# Nanobody substitutions against a bacterial DUF4406 domain-containing protein

Target, a bacterial DUF4406 domain-containing protein: MRIYIAGPMTGRSQFNYPAFHQAATLLRAAGHVVINPAENPAPACGSWIGYMRMSVAQVASVDCLVMLPGWPRSKGARIEFILAKLLGLDTYPLKKKGTIPV

Starting nanobody, numbered sequentially along the chain: QVQLQESGGGLVQPGGSLRLSCAASGFTLSSYNMYWVRQAPEKGLEWVSTIIADGSRTYYADSVKGRFTVSRDNAKNTLYLQMNSLKPEDAAQYYCAKLNRVEPYGTTFYRGQGTQVTVSS

The two are predicted to dock like this:
């Protein structure tokens, strides 16, 4: 499947990126195509809006979202979740084995 | 065309050190985010470290932070993992990984054959 990883990023200090990289490793090991926003290049504008516009395009392209622990605290992750639900995409919590039911 | 060749594994005692190498061919290593991952027989694939393409940022799993250092030599097109203060829990097959792009977005792993690290008393 094509999977977008959503979760809290701690602004410019960004020390939740290990959680994104670990999730991506598990999902890629299970044979999925993964969009890991911690791997996105900086947008030309450098702003949070620039990152969000990139994320919106990416979410629209996937089959489902995988939600990292703590995602409800993140404005960006909440937006991505709402968008996924409006598009009819499934959302799953991250499992330790990277297993997706579908 | 793309190849990744891991080397530098072996048997070490607890507390010892090893440096793993990953020779890349068929692509420019500094143009890609590169990953170290490992797999032990009792565990699935585990993320170890990432170096971002521009070299400005590196990331480590909590289990190795402070002990392992990822680096690269662009002239040799080679990725390294310096492993210090090795523990029995670090024993695994270690792989370097490159991301292959899939349109329109997303990536999959491409991995080499790996190199074995064994830690024993």
């Amino acid at each position: 499947m094509r999977i977008y990883i959503a979760g809290p990023m701690t602004g410019r200090s960004q020390f939740n990126y290990p959680a994104f990289h670990q999730a991506a490793t598990l999902l890629r090991a299970a044979g999925h195509v993964v969009i890991n926003p911690a791997e996105n290049p900086a947008p030309a504008c450098g702003s949070w809006i620039g990152y969000m516009r990139m994320s919106v395009a990416q979410v629209a392209s996937v089959d489902c979202l995988v939600m990292l622990p703590g995602w409800p605290r993140s404005k960006g992750a909440r937006i991505e979740f709402i968008l996924a639900k409006l598009l009819g995409l499934d959302t799953y919590p991250l499992k330790k084995k990277g297993t997706i039911p579908v | 065309q793309v190849q990744l060749q891991e080397s530098g594994g072996g048997l070490v005692q607890p507390g010892g050190s090893l440096r793993l190498s990953c020779a890349a061919s068929g692509f420019t290593l500094s143009s890609y985010n590169m990953y170290w991952v490992r797999q032990a027989p009792e565990k699935g694939l585990e993320w170890v470290s990432t170096i971002i393409a521009d070299g400005s940022r590196t990331y480590y799993a909590d289990s190795v932070k402070g002990r392992f250092t990822v680096s690269r030599d662009n002239a040799k097109n080679t990725l390294y993992l310096q492993m210090n203060s090795l523990k029995p829990e670090d024993a695994a097959q270690y792989y370097c990984a490159k991301l292959n792009r899939v349109e329109p977005y997303g990536t999959t792993f491409y991995r080499g054959q790996g190199t074995q690290v064994t830690v024993s008393s």

All structures, and every verdict on whether binding rose, fell or held, were computed rather than measured.

## Trial 1: Y35→R and T50→V

Pairing Y35→R in CDR1 with T50→V in CDR2 was predicted to be deleterious, leaving the starting design as the incumbent. Binder Y35 had packed against and hydrogen-bonded to target E39, while T50 had only grazed target H21. The variant could not be placed reliably, so its contacts were unknown.

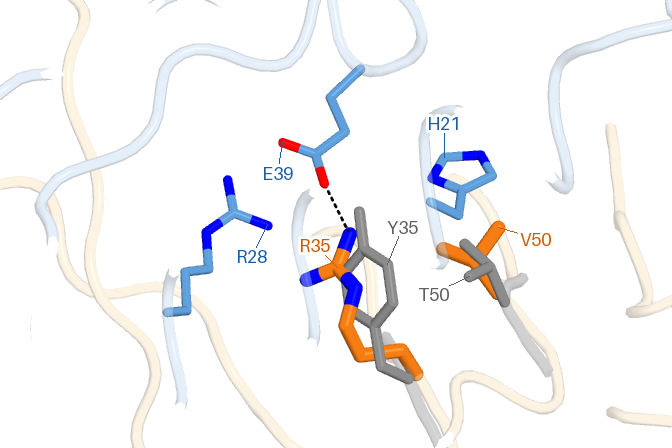
Y35→R and T50→V near target H21, R28 and E39, with old side chains gray, new ones orange and target residues blue. Only one of the repeated predictions is pictured each time, with dashes for its possible hydrogen bonds; the discussion ignores those that don't recur across predictions.

## Trial 2: G106→Y and T107→F

The CDR3 substitutions G106→Y and T107→F were expected to hurt severely. Binder G106 had lain lightly against target R2 and V33–I35, and T107 had hydrogen-bonded to target R28 and, backbone to backbone, V34. No dependable complex emerged; two aromatic rings may have disturbed this close approach to the target strand.

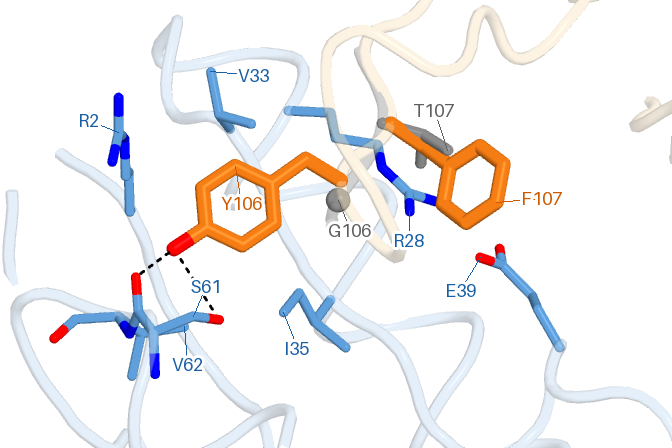
G106→Y and T107→F near target R2, R28, V33 and I35.

## Trial 3: Y35→R and Y59→A

A much weaker binder was expected from Y35→R with Y59→A in CDR2. The pair removed both the tyrosine bonded to target E39 and the ring resting on target Y17 and H21. With the binding mode uncertain, the cost could not be divided between them.

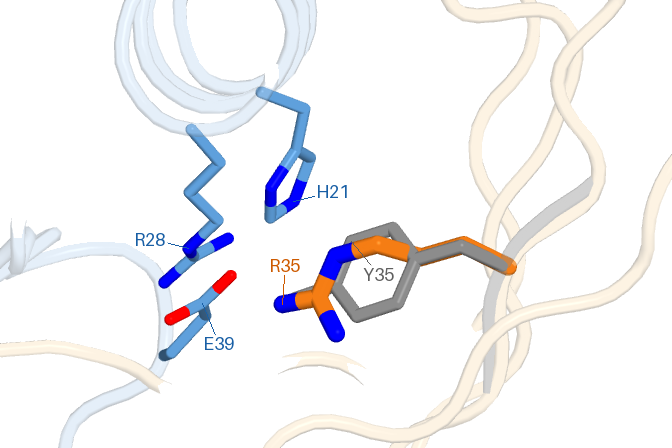
Y35→R, overlaid on the incumbent's pose, near target H21, R28 and E39.

## Trial 4: G106→Q

G106→Q alone was predicted to be neutral and was not retained. Glutamine packed against target R2, V33 and I35 and hydrogen-bonded to S61, but binder Y105 lost its packing on target A57 and S61. The gains and losses apparently cancelled.

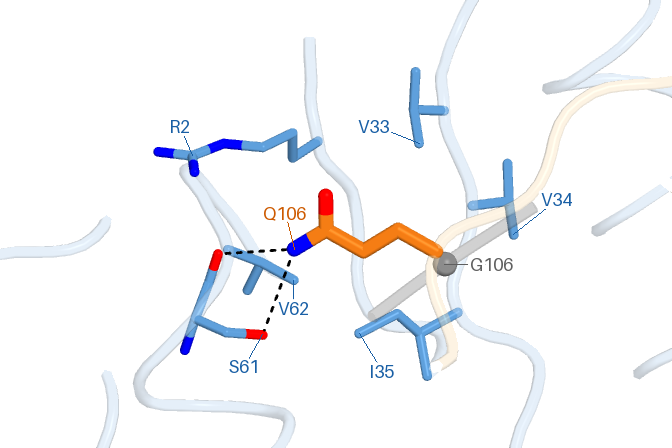
G106→Q beside target R2, V33, I35 and S61.

## Trial 5: G106→V

G106→V was expected to hurt. Glycine's light contact with the target strand gave way to an unresolved binding mode. Since the larger glutamine had been tolerated, valine's branching next to the backbone was a likelier cause than size alone.

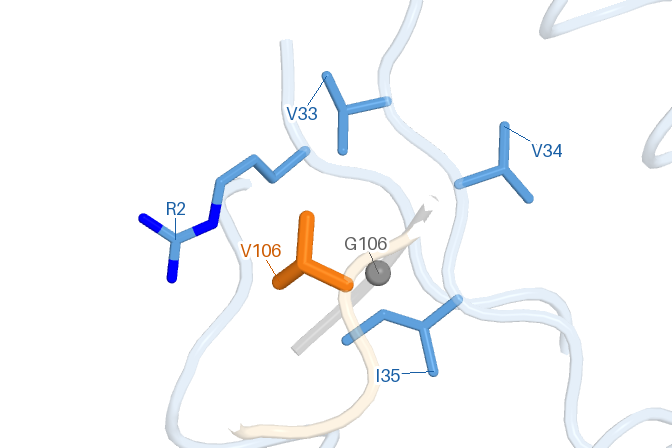
G106→V beside target R2 and V33–I35.

## Trial 6: T107→S

T107→S was predicted to be beneficial, and the variant became the incumbent. Serine preserved the backbone pairing with target V34, while the hydrogen bond to target R28 now came from the binder's backbone. Losing threonine's methyl group may have let the loop settle more comfortably against the strand.

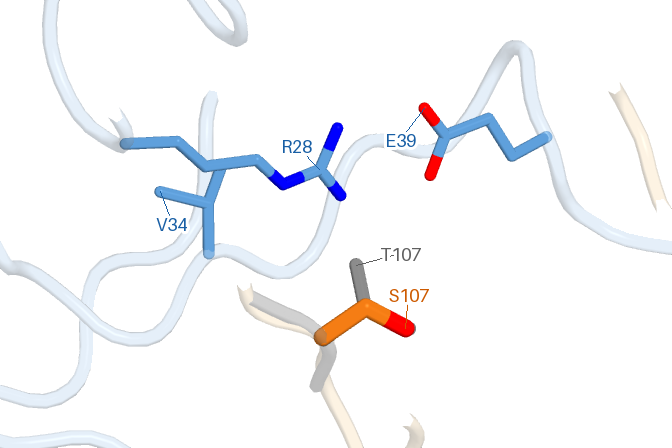
T107→S with target R28, V34 and E39.

## Trial 7: T108→W

Adding T108→W in CDR3 was expected to give a weaker binder. Threonine had packed against target V33, whereas tryptophan merely brushed target H32. Binder E103 and Y105 also lost their backbone hydrogen bonds to target R2, suggesting that the bulky indole displaced the loop.

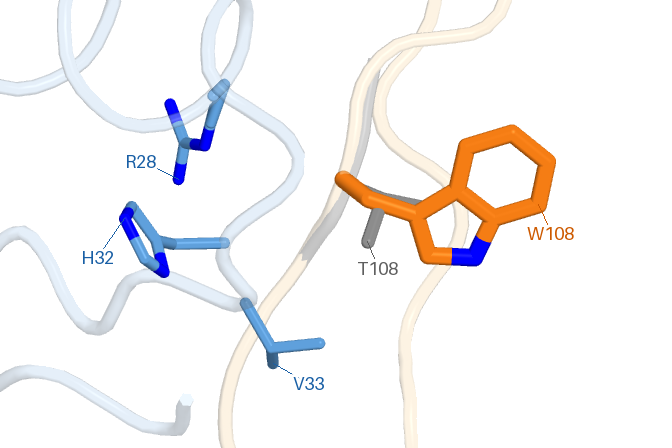
T108→W with target R28, H32 and V33.

## Trial 8: Y59→W and G106→R

Together, Y59→W and G106→R were predicted to be strongly deleterious. Tryptophan kept the packing on target Y17 and H21. Arginine hydrogen-bonded to target S61 but brought a positive charge close to target R2. Repulsion may explain why binder E103 and Y105 lost their backbone bonds to that residue; binder V102 also left target V33.

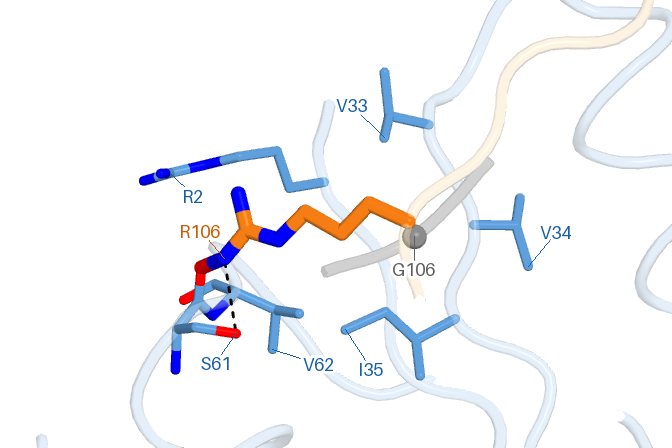
G106→R near target R2, V33, I35 and S61.

## Trial 9: Y59→W and G106→Q

Y59→W with G106→Q was expected to hurt. Tryptophan added packing on target Q14, and glutamine hydrogen-bonded to the backbone of target S61. However, both backbone bonds to target R2 disappeared, as did binder Y105's packing on target A57. The new contacts seemingly failed to compensate.

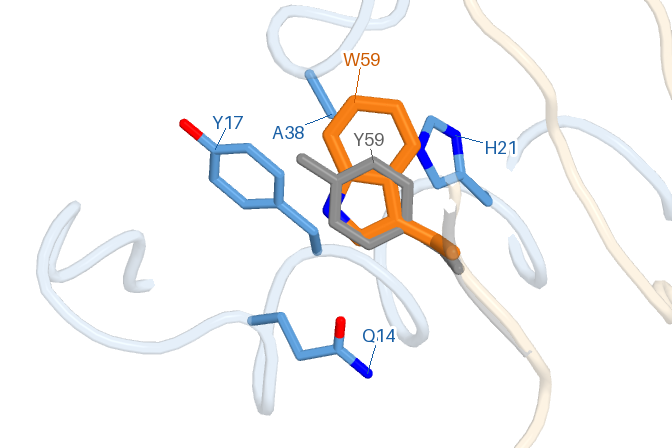
Y59→W with target Q14, Y17 and H21.

## Trial 10: Y105→Q and G106→F

The adjacent CDR3 substitutions Y105→Q and G106→F were expected to yield a far weaker binder. Y105 had rested against target I35, A57, Q58 and S61. The pair removed that ring and put another in place of glycine, but no trustworthy structure showed which change mattered.

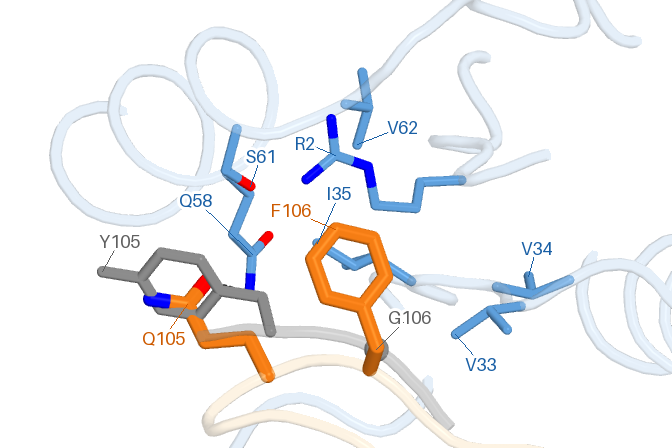
Y105→Q and G106→F near target R2, I35, Q58 and S61.

## Trial 11: L99→I and G106→A

L99→I and G106→A, both in CDR3, were predicted to be deleterious together. Isoleucine loosened the packing leucine had made on target R28, while alanine packed on target I35. Binder Y35 gained a hydrogen bond to target H21, and E103 a salt bridge with target R2. Both backbone bonds to R2 were lost, however, perhaps outweighing these gains.

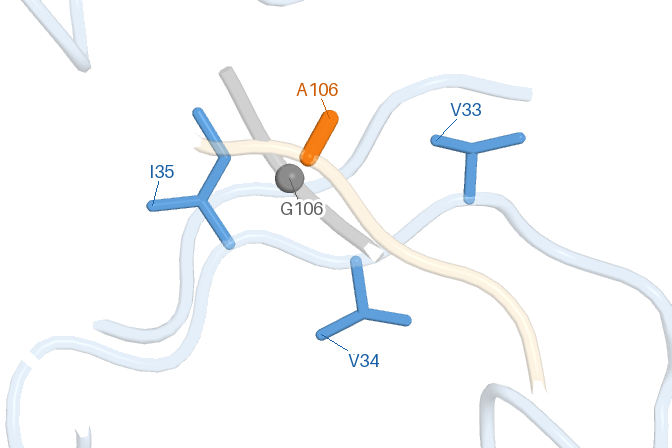
G106→A beside target V33, V34 and I35.

## Trial 12: Y105→D

Y105→D was predicted to be neutral, so the incumbent stood. Aspartate gave up packing on target A57, Q58 and S61, but hydrogen-bonded to Q58 and kept both the I35 contact and the backbone bond to R2. Binder P104 also gained packing on target R2. The aromatic ring thus appeared replaceable.

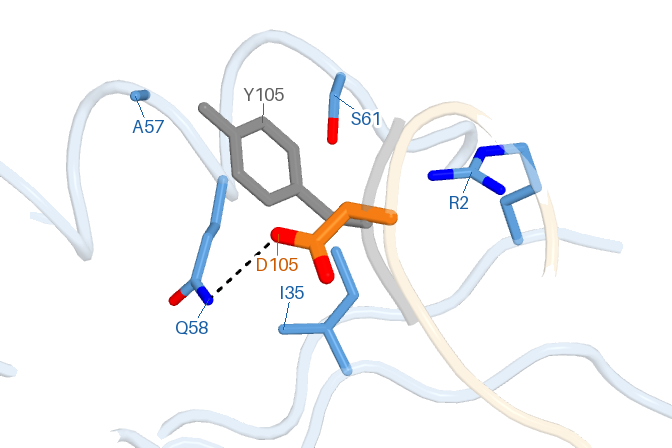
Y105→D with target R2, I35, A57, Q58 and S61.

## Trial 13: Y35→F and V102→L

A weaker binder was expected from Y35→F with V102→L in CDR3. Lacking the hydroxyl, phenylalanine lost the hydrogen bond to target E39 and scarcely reached it. Leucine still packed on target V33, but binder E103 lost its backbone bond to target R2. Either substitution could have been responsible.

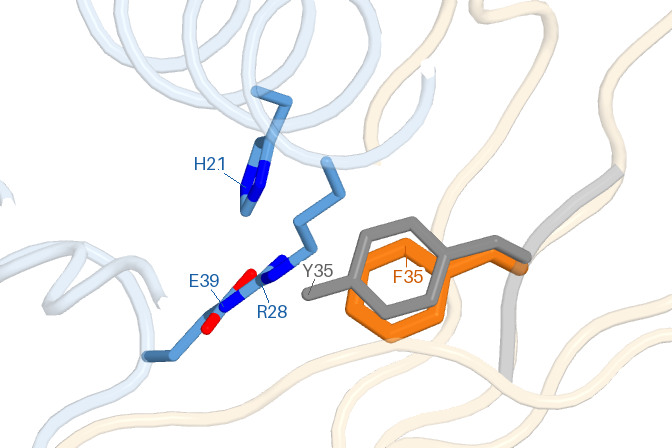
Y35→F near target H21, R28 and E39.

## Trial 14: L29→F and Y59→L

L29→F in CDR1 with Y59→L was expected to help, and both joined S107 in the incumbent. Position 29 made no stable target contact before or after, and L59 only skimmed target Q14, Y17 and H21. Framework L45 gained a backbone hydrogen bond to target Q22, while binder W47 lost its packing there and Y35 its bond to target E39. These contacts did not clearly explain the gain.

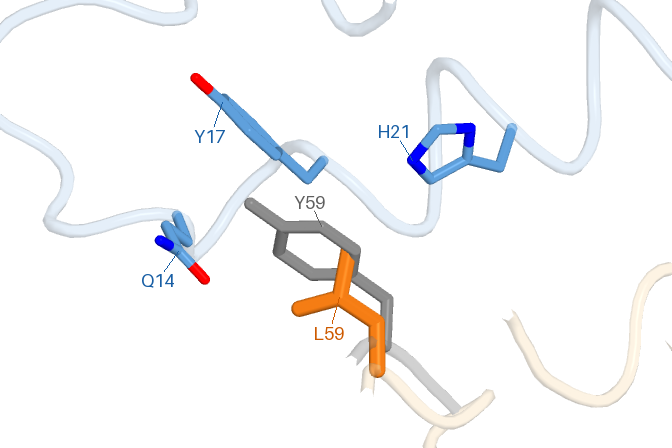
Y59→L with target Q14, Y17 and H21.

## Trial 15: L59→D and G106→S

L59→D with G106→S was predicted to be highly deleterious. Aspartate kept only a marginal contact with target H21; serine packed on target I35, and binder Y105 slipped off target S61. Placing a charge at position 59 may have carried a desolvation cost, but the modest contact changes left so large a decline unexplained.

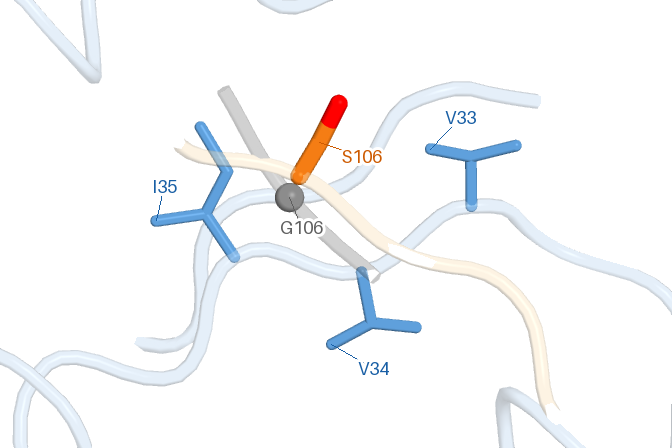
G106→S beside target V33, V34 and I35.

## Trial 16: T108→Y and F109→N

T108→Y and F109→N in CDR3 were jointly expected to hurt greatly. Tyrosine lost threonine's packing on target V33 and only grazed target R28 and H32. Phenylalanine had lain against target T25 and R28, whereas asparagine hardly reached the latter. Losing nonpolar contact at neighbouring positions probably contributed.

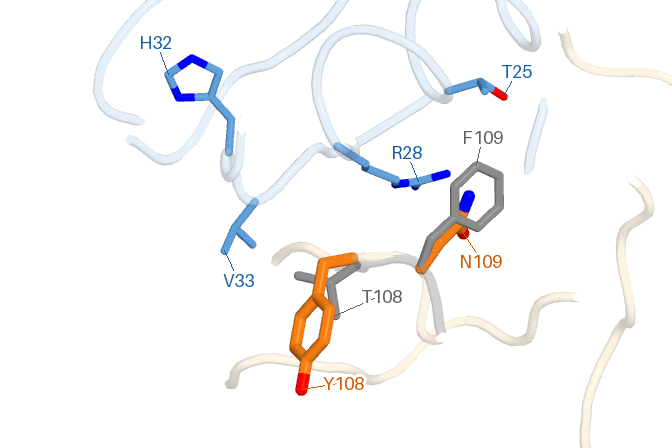
T108→Y and F109→N with target T25, R28, H32 and V33.

## Trial 17: Y35→R and T108→V

Y35→R with T108→V was expected to produce a much weaker binder. In the incumbent, Y35 made only slight contact with target E39, and T108 packed on target V33. Like the earlier R35 variants, this one had no reliable placement, although arginine was never tested alone.

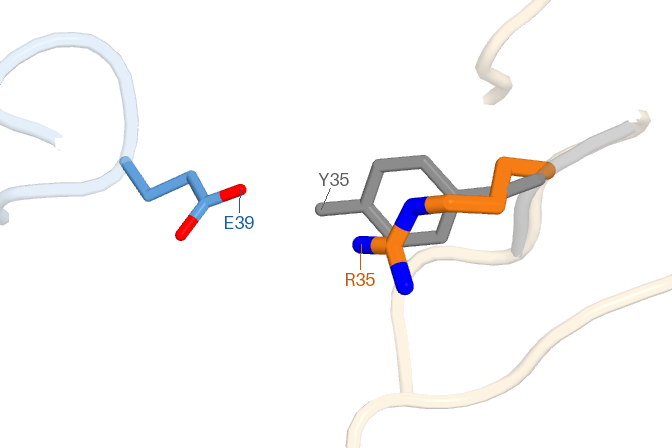
Y35→R, overlaid on the incumbent's pose, near target E39.

## Trial 18: Y35→N and F109→L

The combination of Y35→N and F109→L was predicted to be beneficial and was carried forward. Asparagine made no persistent target contact, giving up the faint one with target E39. Leucine left target T25 but kept packing on R28, as asparagine at 109 had not. Nonpolar character may therefore matter there, although the contacts did not account for the improvement.

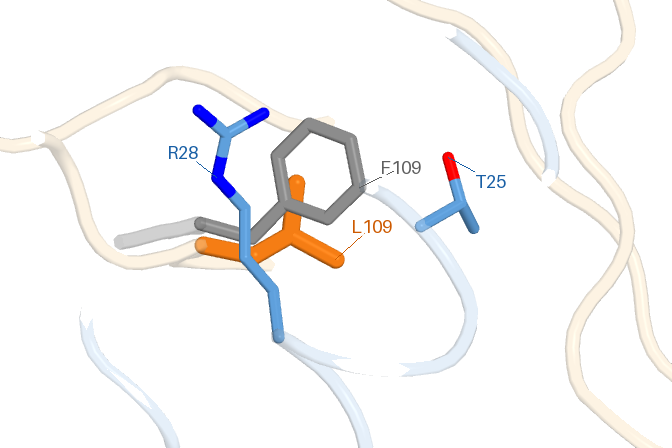
F109→L with target T25 and R28.

## Final design: L29→F, Y35→N, Y59→L, T107→S and F109→L

The best design overall carried these five substitutions. Its interface was modelled with confidence, and it was expected to be a far stronger binder than the starting nanobody.

Final sequence: QVQLQESGGGLVQPGGSLRLSCAASGFTFSSYNMNWVRQAPEKGLEWVSTIIADGSRTLYADSVKGRFTVSRDNAKNTLYLQMNSLKPEDAAQYYCAKLNRVEPYGSTLYRGQGTQVTVSS

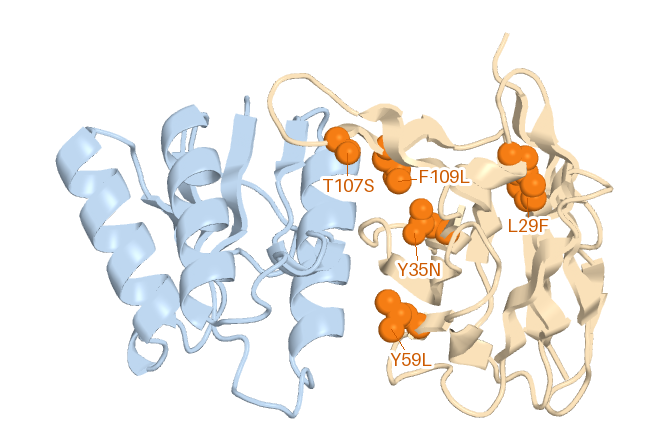
The final complex, with the target pale blue, the binder pale orange and side chains differing from the start as orange spheres.

The predictions favored a CDR3 held by backbone hydrogen bonds, from position 105 to target R2 and from 107 to target R28 and V34. Serine at 107 was the only gain isolated to one substitution, while 105 accepted tyrosine or aspartate. Moderately sized side chains supplied the surrounding packing: binder V102 and T108 on target V33, and L99 and L109 on target R28. The hydrophobic framework residues V37, L45 and W47, never varied, covered the target helix from P18 to A29. Neither binder position 35 nor 59 needed tyrosine.

The predictions disfavored valine at binder position 106, where no variant outranked glycine, and large aromatics at 108. Arginine at 35 or 106, tryptophan or aspartate at 59, and asparagine at 109 also fared poorly, though each was tested only in pairs. Added side-chain contacts brought no predicted benefit when the backbone bonds to target R2 were lost.